# Reading a nanobody interface on ribosomal protein eL30

The nanobody in this series covered a patch of large ribosomal subunit protein eL30 where a helix runs into a loop bearing hydrophobic and basic side chains.

Target sequence: MAVKKQKKSTENINARLAMVMKSGKYCLGYKQTLKTLRAGKAKLVIIANNTPPLRKSEIEYYAMLAKTGVHHYNGNNIELGTACGKLFRVCTLSITDAGDSDIIRSMPSENA

Starting nanobody: QVQLVESGGGLVQAGGSLRLSCAASGSDIKGKNPGWYRQAPGKQRELVAAIFSEPPIYYGDFVKGRFTISRGNAKNTVYLQMNSLSVEDTAVYYCAAVRGYQSDDYEEYWGQGTQVTVSS

Here is the predicted structure of the unmutated complex.
């Protein structure tokens, strides 16, 4: 049973996201995330659990084409936004440079 | 031009309490998401608390129920009540406000910060 590891995994991703926000490069939001996928600049995409299904499917499709990993965040767009240190909601984001974070190497994701 | 001014910082003994205030001038703070950040020397700025609506209200994991954020919308003021303070809470505390966008089209407003020092 792996249920107890889920909470620690979420705490770990939040710390890794905070490091990206300080030392890396990223884009927040659906439109910017698509842009980075189409340009081949996205290294990892994170999708909040309340992202509308059509947007989620579209992001997943472009990520598959770009061979970019997708992580389904275990939290809603408020939780993801605050994990990024922001006072606004974030439904999707892309990381283009992890900086000092090991988030790309350490996260379970699709396509990567 | 919106200006945010923090007050209420100072020196406090461990276990004590402080109430920080953030007053906005210029345009109306209603319709914006207010929050508090802190930055200790040599550390990165971190989000302490934020109001997206009431509820939900966000608190950083390190808060552990000790802090409460609230607003007095009629007076353009945001508060942070800090209880059970410890040395690890020593930092400059910043008030901030953002229009609640999900996109790259947002406006951020910041105060200059107020020092909170917790002695053991």
């Amino acid at each position: 049973m792996a249920v107890k590891k889920q909470k620690k995994s979420t705490e770990n991703i939040n710390a890794r996201l905070a490091m990206v926000m300080k030392s890396g490069k990223y884009c927040l939001g659906y439109k910017q995330t698509l842009k980075t996928l189409r340009a081949g600049k996205a290294k990892l995409v994170i999708i909040a659990n309340n992202t509308p299904p059509l947007r989620k499917s579209e992001i997943e499709y472009y990520a598959m084409l770009a061979k970019t990993g997708v992580h389904h965040y275990n939290g809603n767009n408020i939780e993801l936004g605050t994990a990024c240190g922001k006072l606004f909601r974030v439904c999707t984001l892309s990381i283009t440079d992890a900086g000092d974070s090991d988030i790309i190497r350490s996260m379970p994701s699709e396509n990567a | 031009q919106v200006q945010l001014v923090e007050s209420g910082g100072g020196l406090v003994q461990a276990g004590g309490s402080l109430r920080l205030s953030c007053a906005a001038s210029g345009s109306d703070i209603k319709g914006k998401n207010p929050g508090w950040y802190r930055q200790a020397p040599g550390k990165q700025r971190e989000l302490v608390a934020a109001i997206f609506s009431e509820p939900p209200i966000y608190y950083g994991d390190f808060v552990k129920g000790r802090f409460t954020i609230s607003r007095g919308n009629a007076k353009n003021t945001v508060y942070l009540q800090m209880n059970s303070l410890s040395v690890e809470d020593t930092a400059v505390y910043y008030c901030a406000a953002v229009r609640g966008y999900q996109s790259d089209d947002y406006e951020e407003y910041w105060g200059q910060g107020t020092q909170v020092t917790v002695s053991s």

Numbering is sequential along each chain and follows no antibody scheme, and residues belong to the binder unless marked as the target's. The helix carried target I78 and T82, and the loop target G85 through R89. All structures and binding effects described here were predicted, and none was measured. Each round edited the best design so far, called the parent.

## Round 1: N33H+F52W+S103G

Relative to the parent, N33H+F52W+S103G made the predicted interaction far weaker. N33 in CDR1 had hydrogen-bonded to the backbone of target L87, F52 in CDR2 had bridged helix and loop, and S103 in CDR3 had grazed target F88. The variant could not be placed reliably, and no single edit could be blamed.

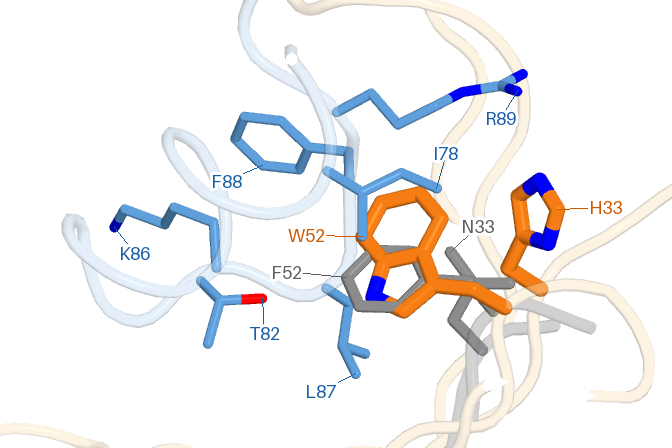
F52W and N33H near target I78, T82 and L87, with old side chains gray, new ones orange and target residues blue. Throughout, dashed lines are the polar contacts of just the one model drawn; the discussion ignores those that don't recur across predictions.

## Round 2: Y58N+Q102D

In silico, Y58N+Q102D lowered affinity. Y58 in CDR2 had rested against target T82, while Q102 in CDR3 had only brushed target G29. Losing the aromatic ring may have mattered in this setting, but the new pose was too uncertain to tell.

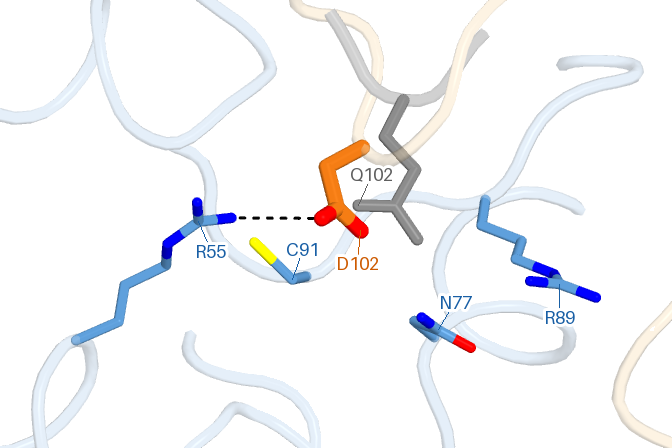
Q102D with target R55, N77 and R89.

## Round 3: Q102D

The predicted effect of Q102D alone was strongly favorable. D102 lay against target R89, plausibly helped by their opposite charges. Y101 gained packing and a backbone-to-backbone hydrogen bond with that arginine, V98 reached target F88, and D61 no longer sat near the like-charged target E11. This pointed to Y58N as the liability in the previous variant. Q102D was carried forward.

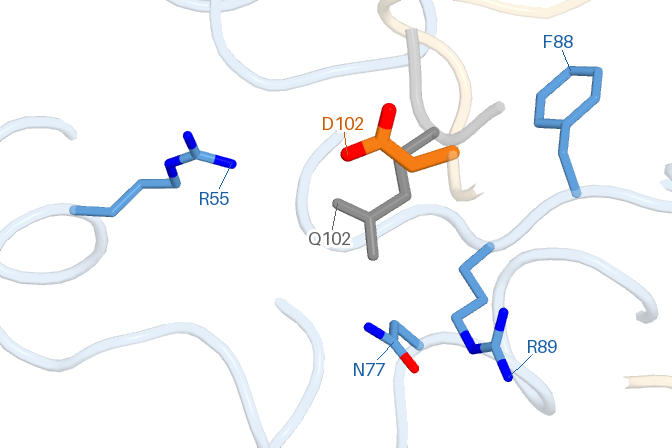
Q102D with target R55, N77, F88 and R89.

## Round 4: S103D+D104Q

With S103D+D104Q in place, the modelled binder underperformed the parent. S103 had hydrogen-bonded to the backbone of target L28 and G29. D103 packed more widely but lacked those bonds, perhaps because aspartate has no hydroxyl to donate. D104 had leaned on the basic target K31, which neutral Q104 only skimmed. Either loss could have contributed.

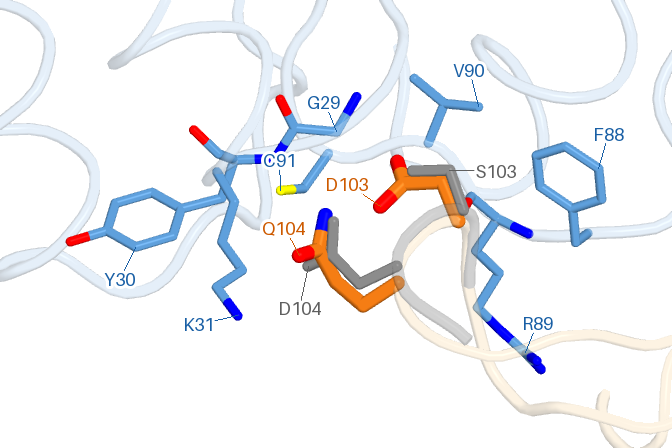
S103D+D104Q among target G29, K31, F88 and R89.

## Round 5: E108V

The computed interface for E108V was likely worse than the parent's. E108 in CDR3 had just reached target F88, and valine made no lasting contact. The cost may have been indirect: although D104 gained hydrogen bonds, N33 lost its packing against target L87 and Y101 its backbone bond with target R89.

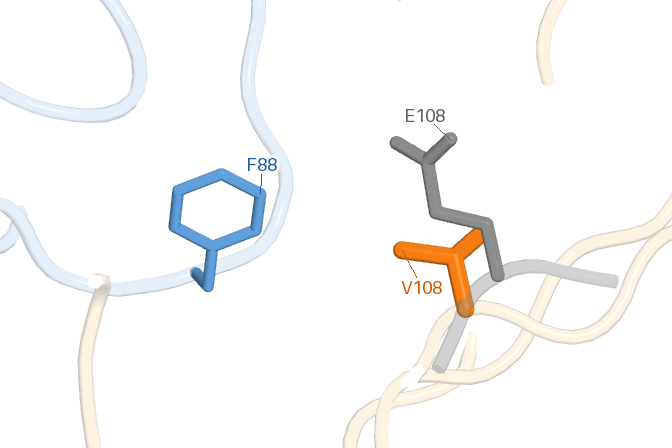
E108V near target F88.

## Round 6: G35W+S103Y+Y106V

G35W+S103Y+Y106V made the modelled interaction far weaker than the parent's. G35 in CDR1 had sat at the edge of target L87, while S103 and Y106 had both met target F88. Large rings replacing two small residues may have crowded the interface, but no dependable pose emerged to check this.

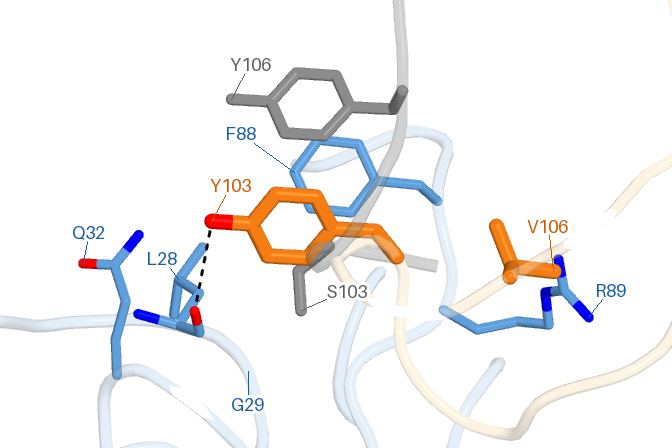
S103Y and Y106V near target L28, G29 and F88.

## Round 7: P34V+P55G+Y58N

P34V+P55G+Y58N was expected to raise affinity. N58 kept tyrosine's contact with target T82 and added a hydrogen bond, as an amide beside a threonine can. Position 34 still grazed target L87, position 55 still had no stable partner, and S103 lost its backbone bond with target R89.

Y58N had appeared harmful earlier, so replacing the prolines may have let the backbone position the asparagine better. The individual contributions were not separated, and all three edits passed into the new parent.

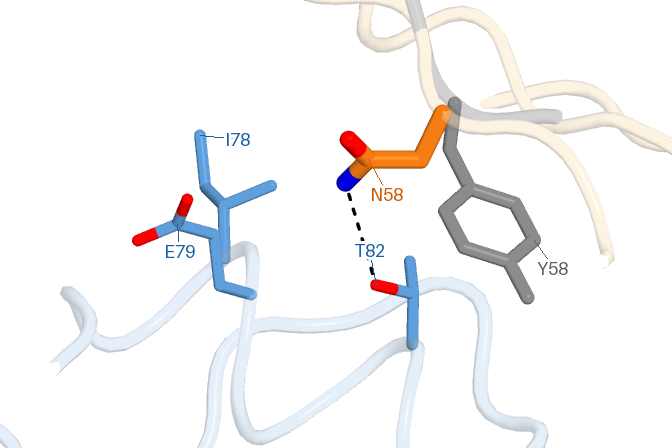
Y58N beside target I78, E79 and T82.

## Round 8: F52Q

The computed effect of F52Q on binding was strongly unfavorable. Phenylalanine had nestled among target I78, T82, L87, F88 and R89, whereas glutamine only skimmed part of that patch. The salt bridge from E54 to target R89 and the hydrogen bond from N58 to target T82 also disappeared. A flexible polar chain apparently could not replace a broad nonpolar ring.

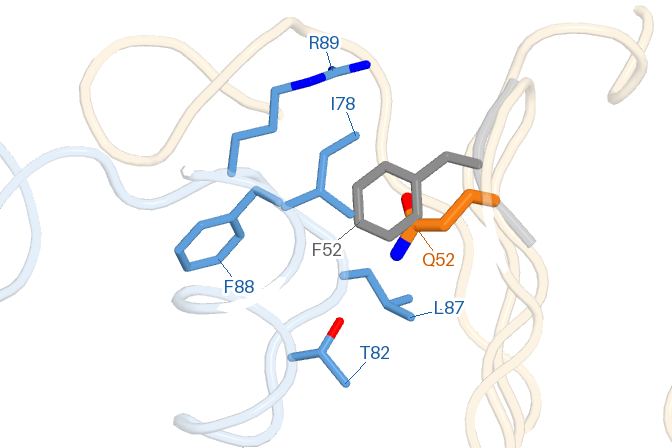
F52Q amid target I78, T82, L87, F88 and R89.

## Round 9: Y106V

Carrying Y106V, the binder was predicted to roughly match the parent, which was retained. Valine lay against target F88 as tyrosine had, suggesting that a smaller hydrophobic group sufficed. This made Y106V a less likely culprit in round 6, although the parent had changed since.

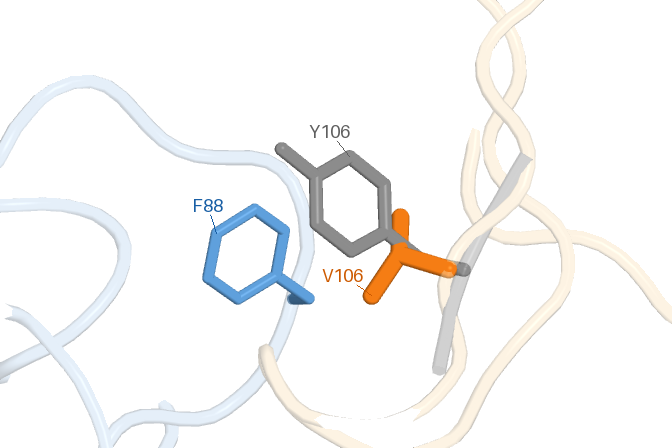
Y106V beside target F88.

## Round 10: F52V+A96I

The modelled interface for F52V+A96I was likely far worse than the parent's. F52 had spanned helix and loop, while A96 in CDR3 had scarcely reached target L87. Valine may have been too short to replace the ring, but the variant had no trustworthy pose and A96I could also have contributed.

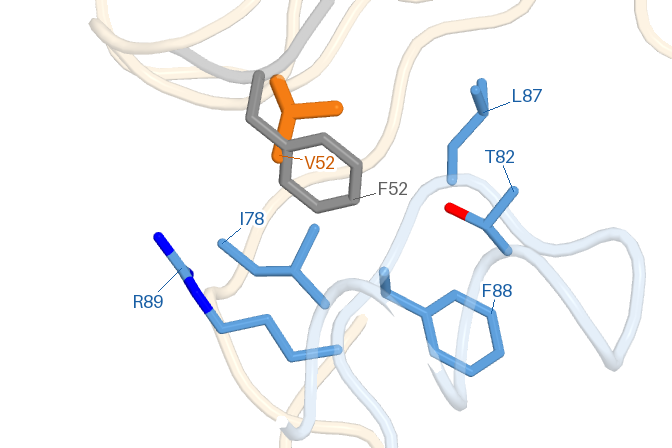
F52V with target I78, T82, L87 and F88.

## Round 11: Y101L+D102P

Compared with the parent, Y101L+D102P strengthened the predicted interaction. Y101 and D102 had both contacted target R89, whereas L101 and P102 settled against target F88, whose ring suits nonpolar neighbours. Framework D61 also gained a hydrogen bond to target N14.

These gains apparently outweighed the losses, which included the backbone bond from Y101 to target R89 and the bond from S103 to target L28. Both edits were carried forward.

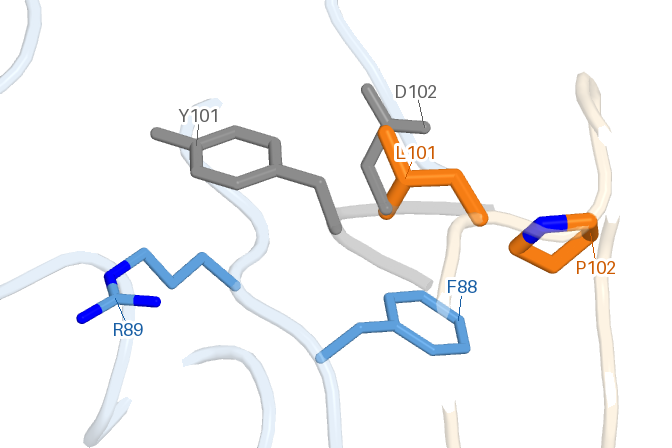
Y101L+D102P near target F88 and R89, with the old binder laid onto the new pose.

## Round 12: E54D+A96V

In silico, E54D+A96V left affinity about unchanged, and the parent stayed. The shorter D54 preserved the salt bridge to target R89, suggesting that charge mattered more than reach. V96 turned alanine's marginal contact with target L87 into packing, with no net benefit for the pair.

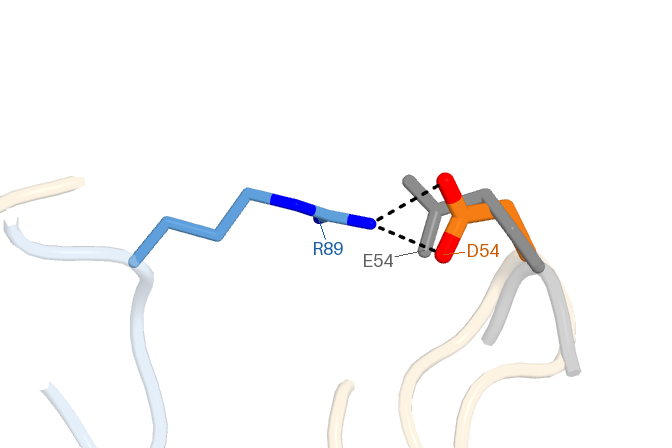
E54D beside target R89.

## Round 13: N33M

The predicted effect of N33M was strongly unfavorable. Asparagine had both rested on target L87 and hydrogen-bonded to its backbone. Methionine is longer and lacks the amide, so losing that bond was a plausible cause, though the variant's placement remained uncertain.

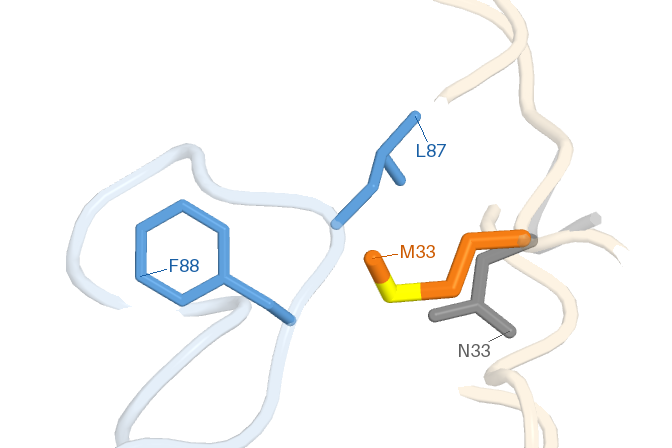
N33M near target L87 and F88, with the variant laid onto the parent's pose.

## Round 14: R99L

With R99L in place, the modelled binder appeared to match the parent, and the edit was not kept. Neither arginine nor leucine engaged the target consistently, which probably explained why this CDR3 position tolerated such different chemistry.

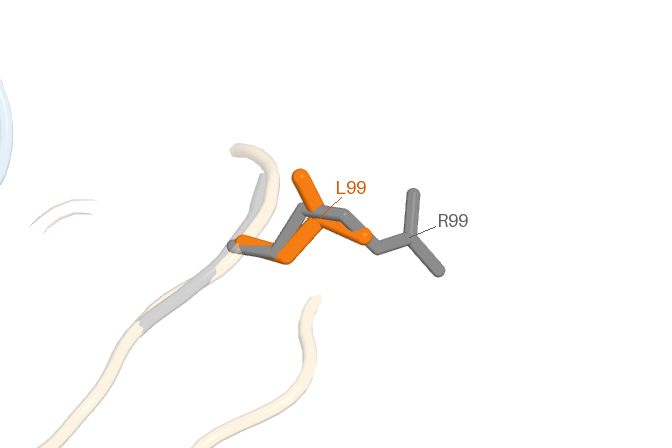
R99L, with no target residue close enough to be drawn.

## Round 15: G35S+N58L

The computed interface for G35S+N58L was likely much poorer than the parent's. A leucine side chain could not reproduce the hydrogen bond from N58 to target T82, and serine added bulk where G35 had brushed target L87. Without a reliable pose, both remained possible causes.

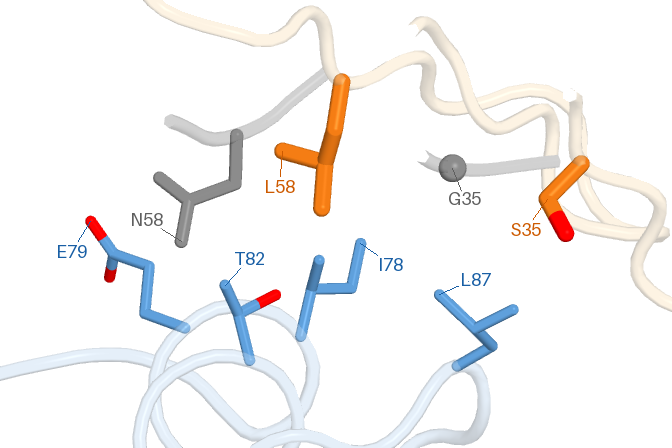
G35S+N58L with target I78, E79, T82 and L87.

## Round 16: N33S+P102D

Relative to the parent, N33S+P102D made the predicted interaction far weaker. N33 had bonded to target L87 and P102 had rested on target F88, but their replacements could not be located with confidence. Earlier parents had accommodated D102, so suspicion leaned toward serine being too short, although neither edit was isolated here.

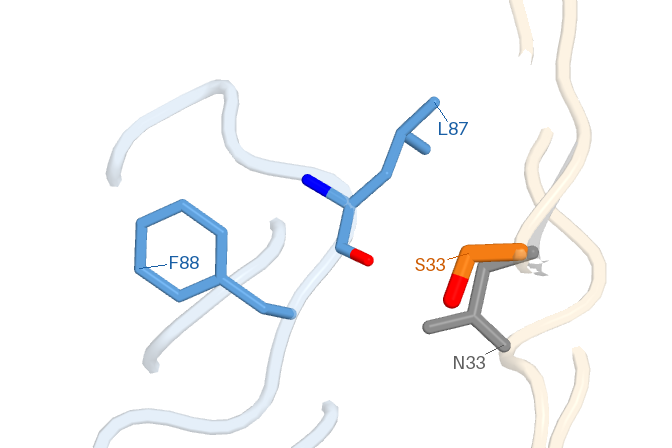
N33S near target L87 and F88, with the variant laid onto the parent's pose.

## Round 17: F52W

F52W was expected to lower affinity. Tryptophan kept phenylalanine's contacts with target I78, L87, F88 and R89 but lost target T82, against which N58 now packed. D61 also lost its bond to target N14. The penalty was milder than for glutamine, suggesting that the larger ring offered suitable chemistry but a poorer shape.

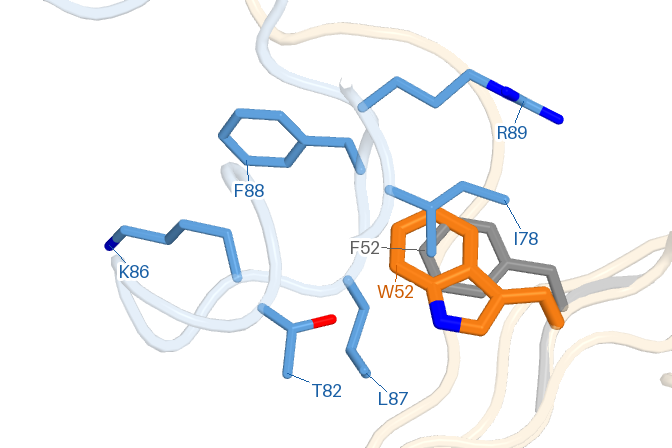
F52W amid target I78, T82, L87, F88 and R89.

## The resulting design and what the predictions favored

The best design came from round 11 and was predicted to bind far better than the start, with a confidently modelled interface. It differed from the start by P34V+P55G+Y58N+Y101L+Q102P.

Final nanobody: QVQLVESGGGLVQAGGSLRLSCAASGSDIKGKNVGWYRQAPGKQRELVAAIFSEGPINYGDFVKGRFTISRGNAKNTVYLQMNSLSVEDTAVYYCAAVRGLPSDDYEEYWGQGTQVTVSS

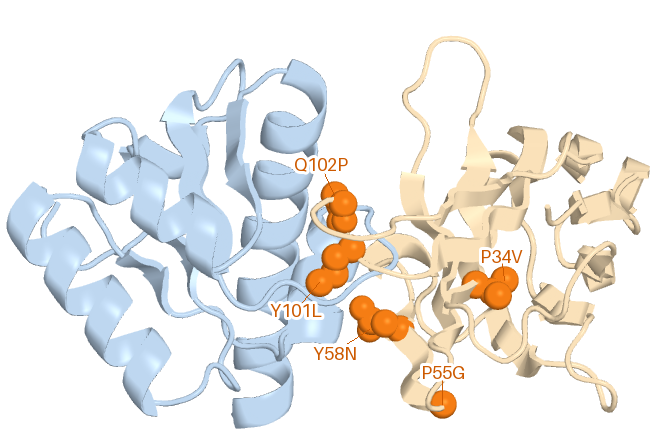
The final complex, with the target pale blue, the binder pale orange and side chains that differ from the start as orange spheres.

The predictions favored phenylalanine at binder position 52, bridging the target's helix and loop, and asparagine at 33, bonding to the backbone of target L87. Y37 and V98 also covered that leucine, with Y37 bonding to the backbone of target G85. Target F88 suited nonpolar partners: L101 and P102 together, and tyrosine or valine at 106. Around this core, either acidic residue served at 54 opposite target R89, and N58 suited target T82 when accompanied by V34 and G55.

The predictions argued against replacing N33 or F52, and against valine at 108 despite that position's slight contact. Variants that enlarged G35 or replaced S103 also fared poorly, though always alongside other edits, so those cautions were less certain.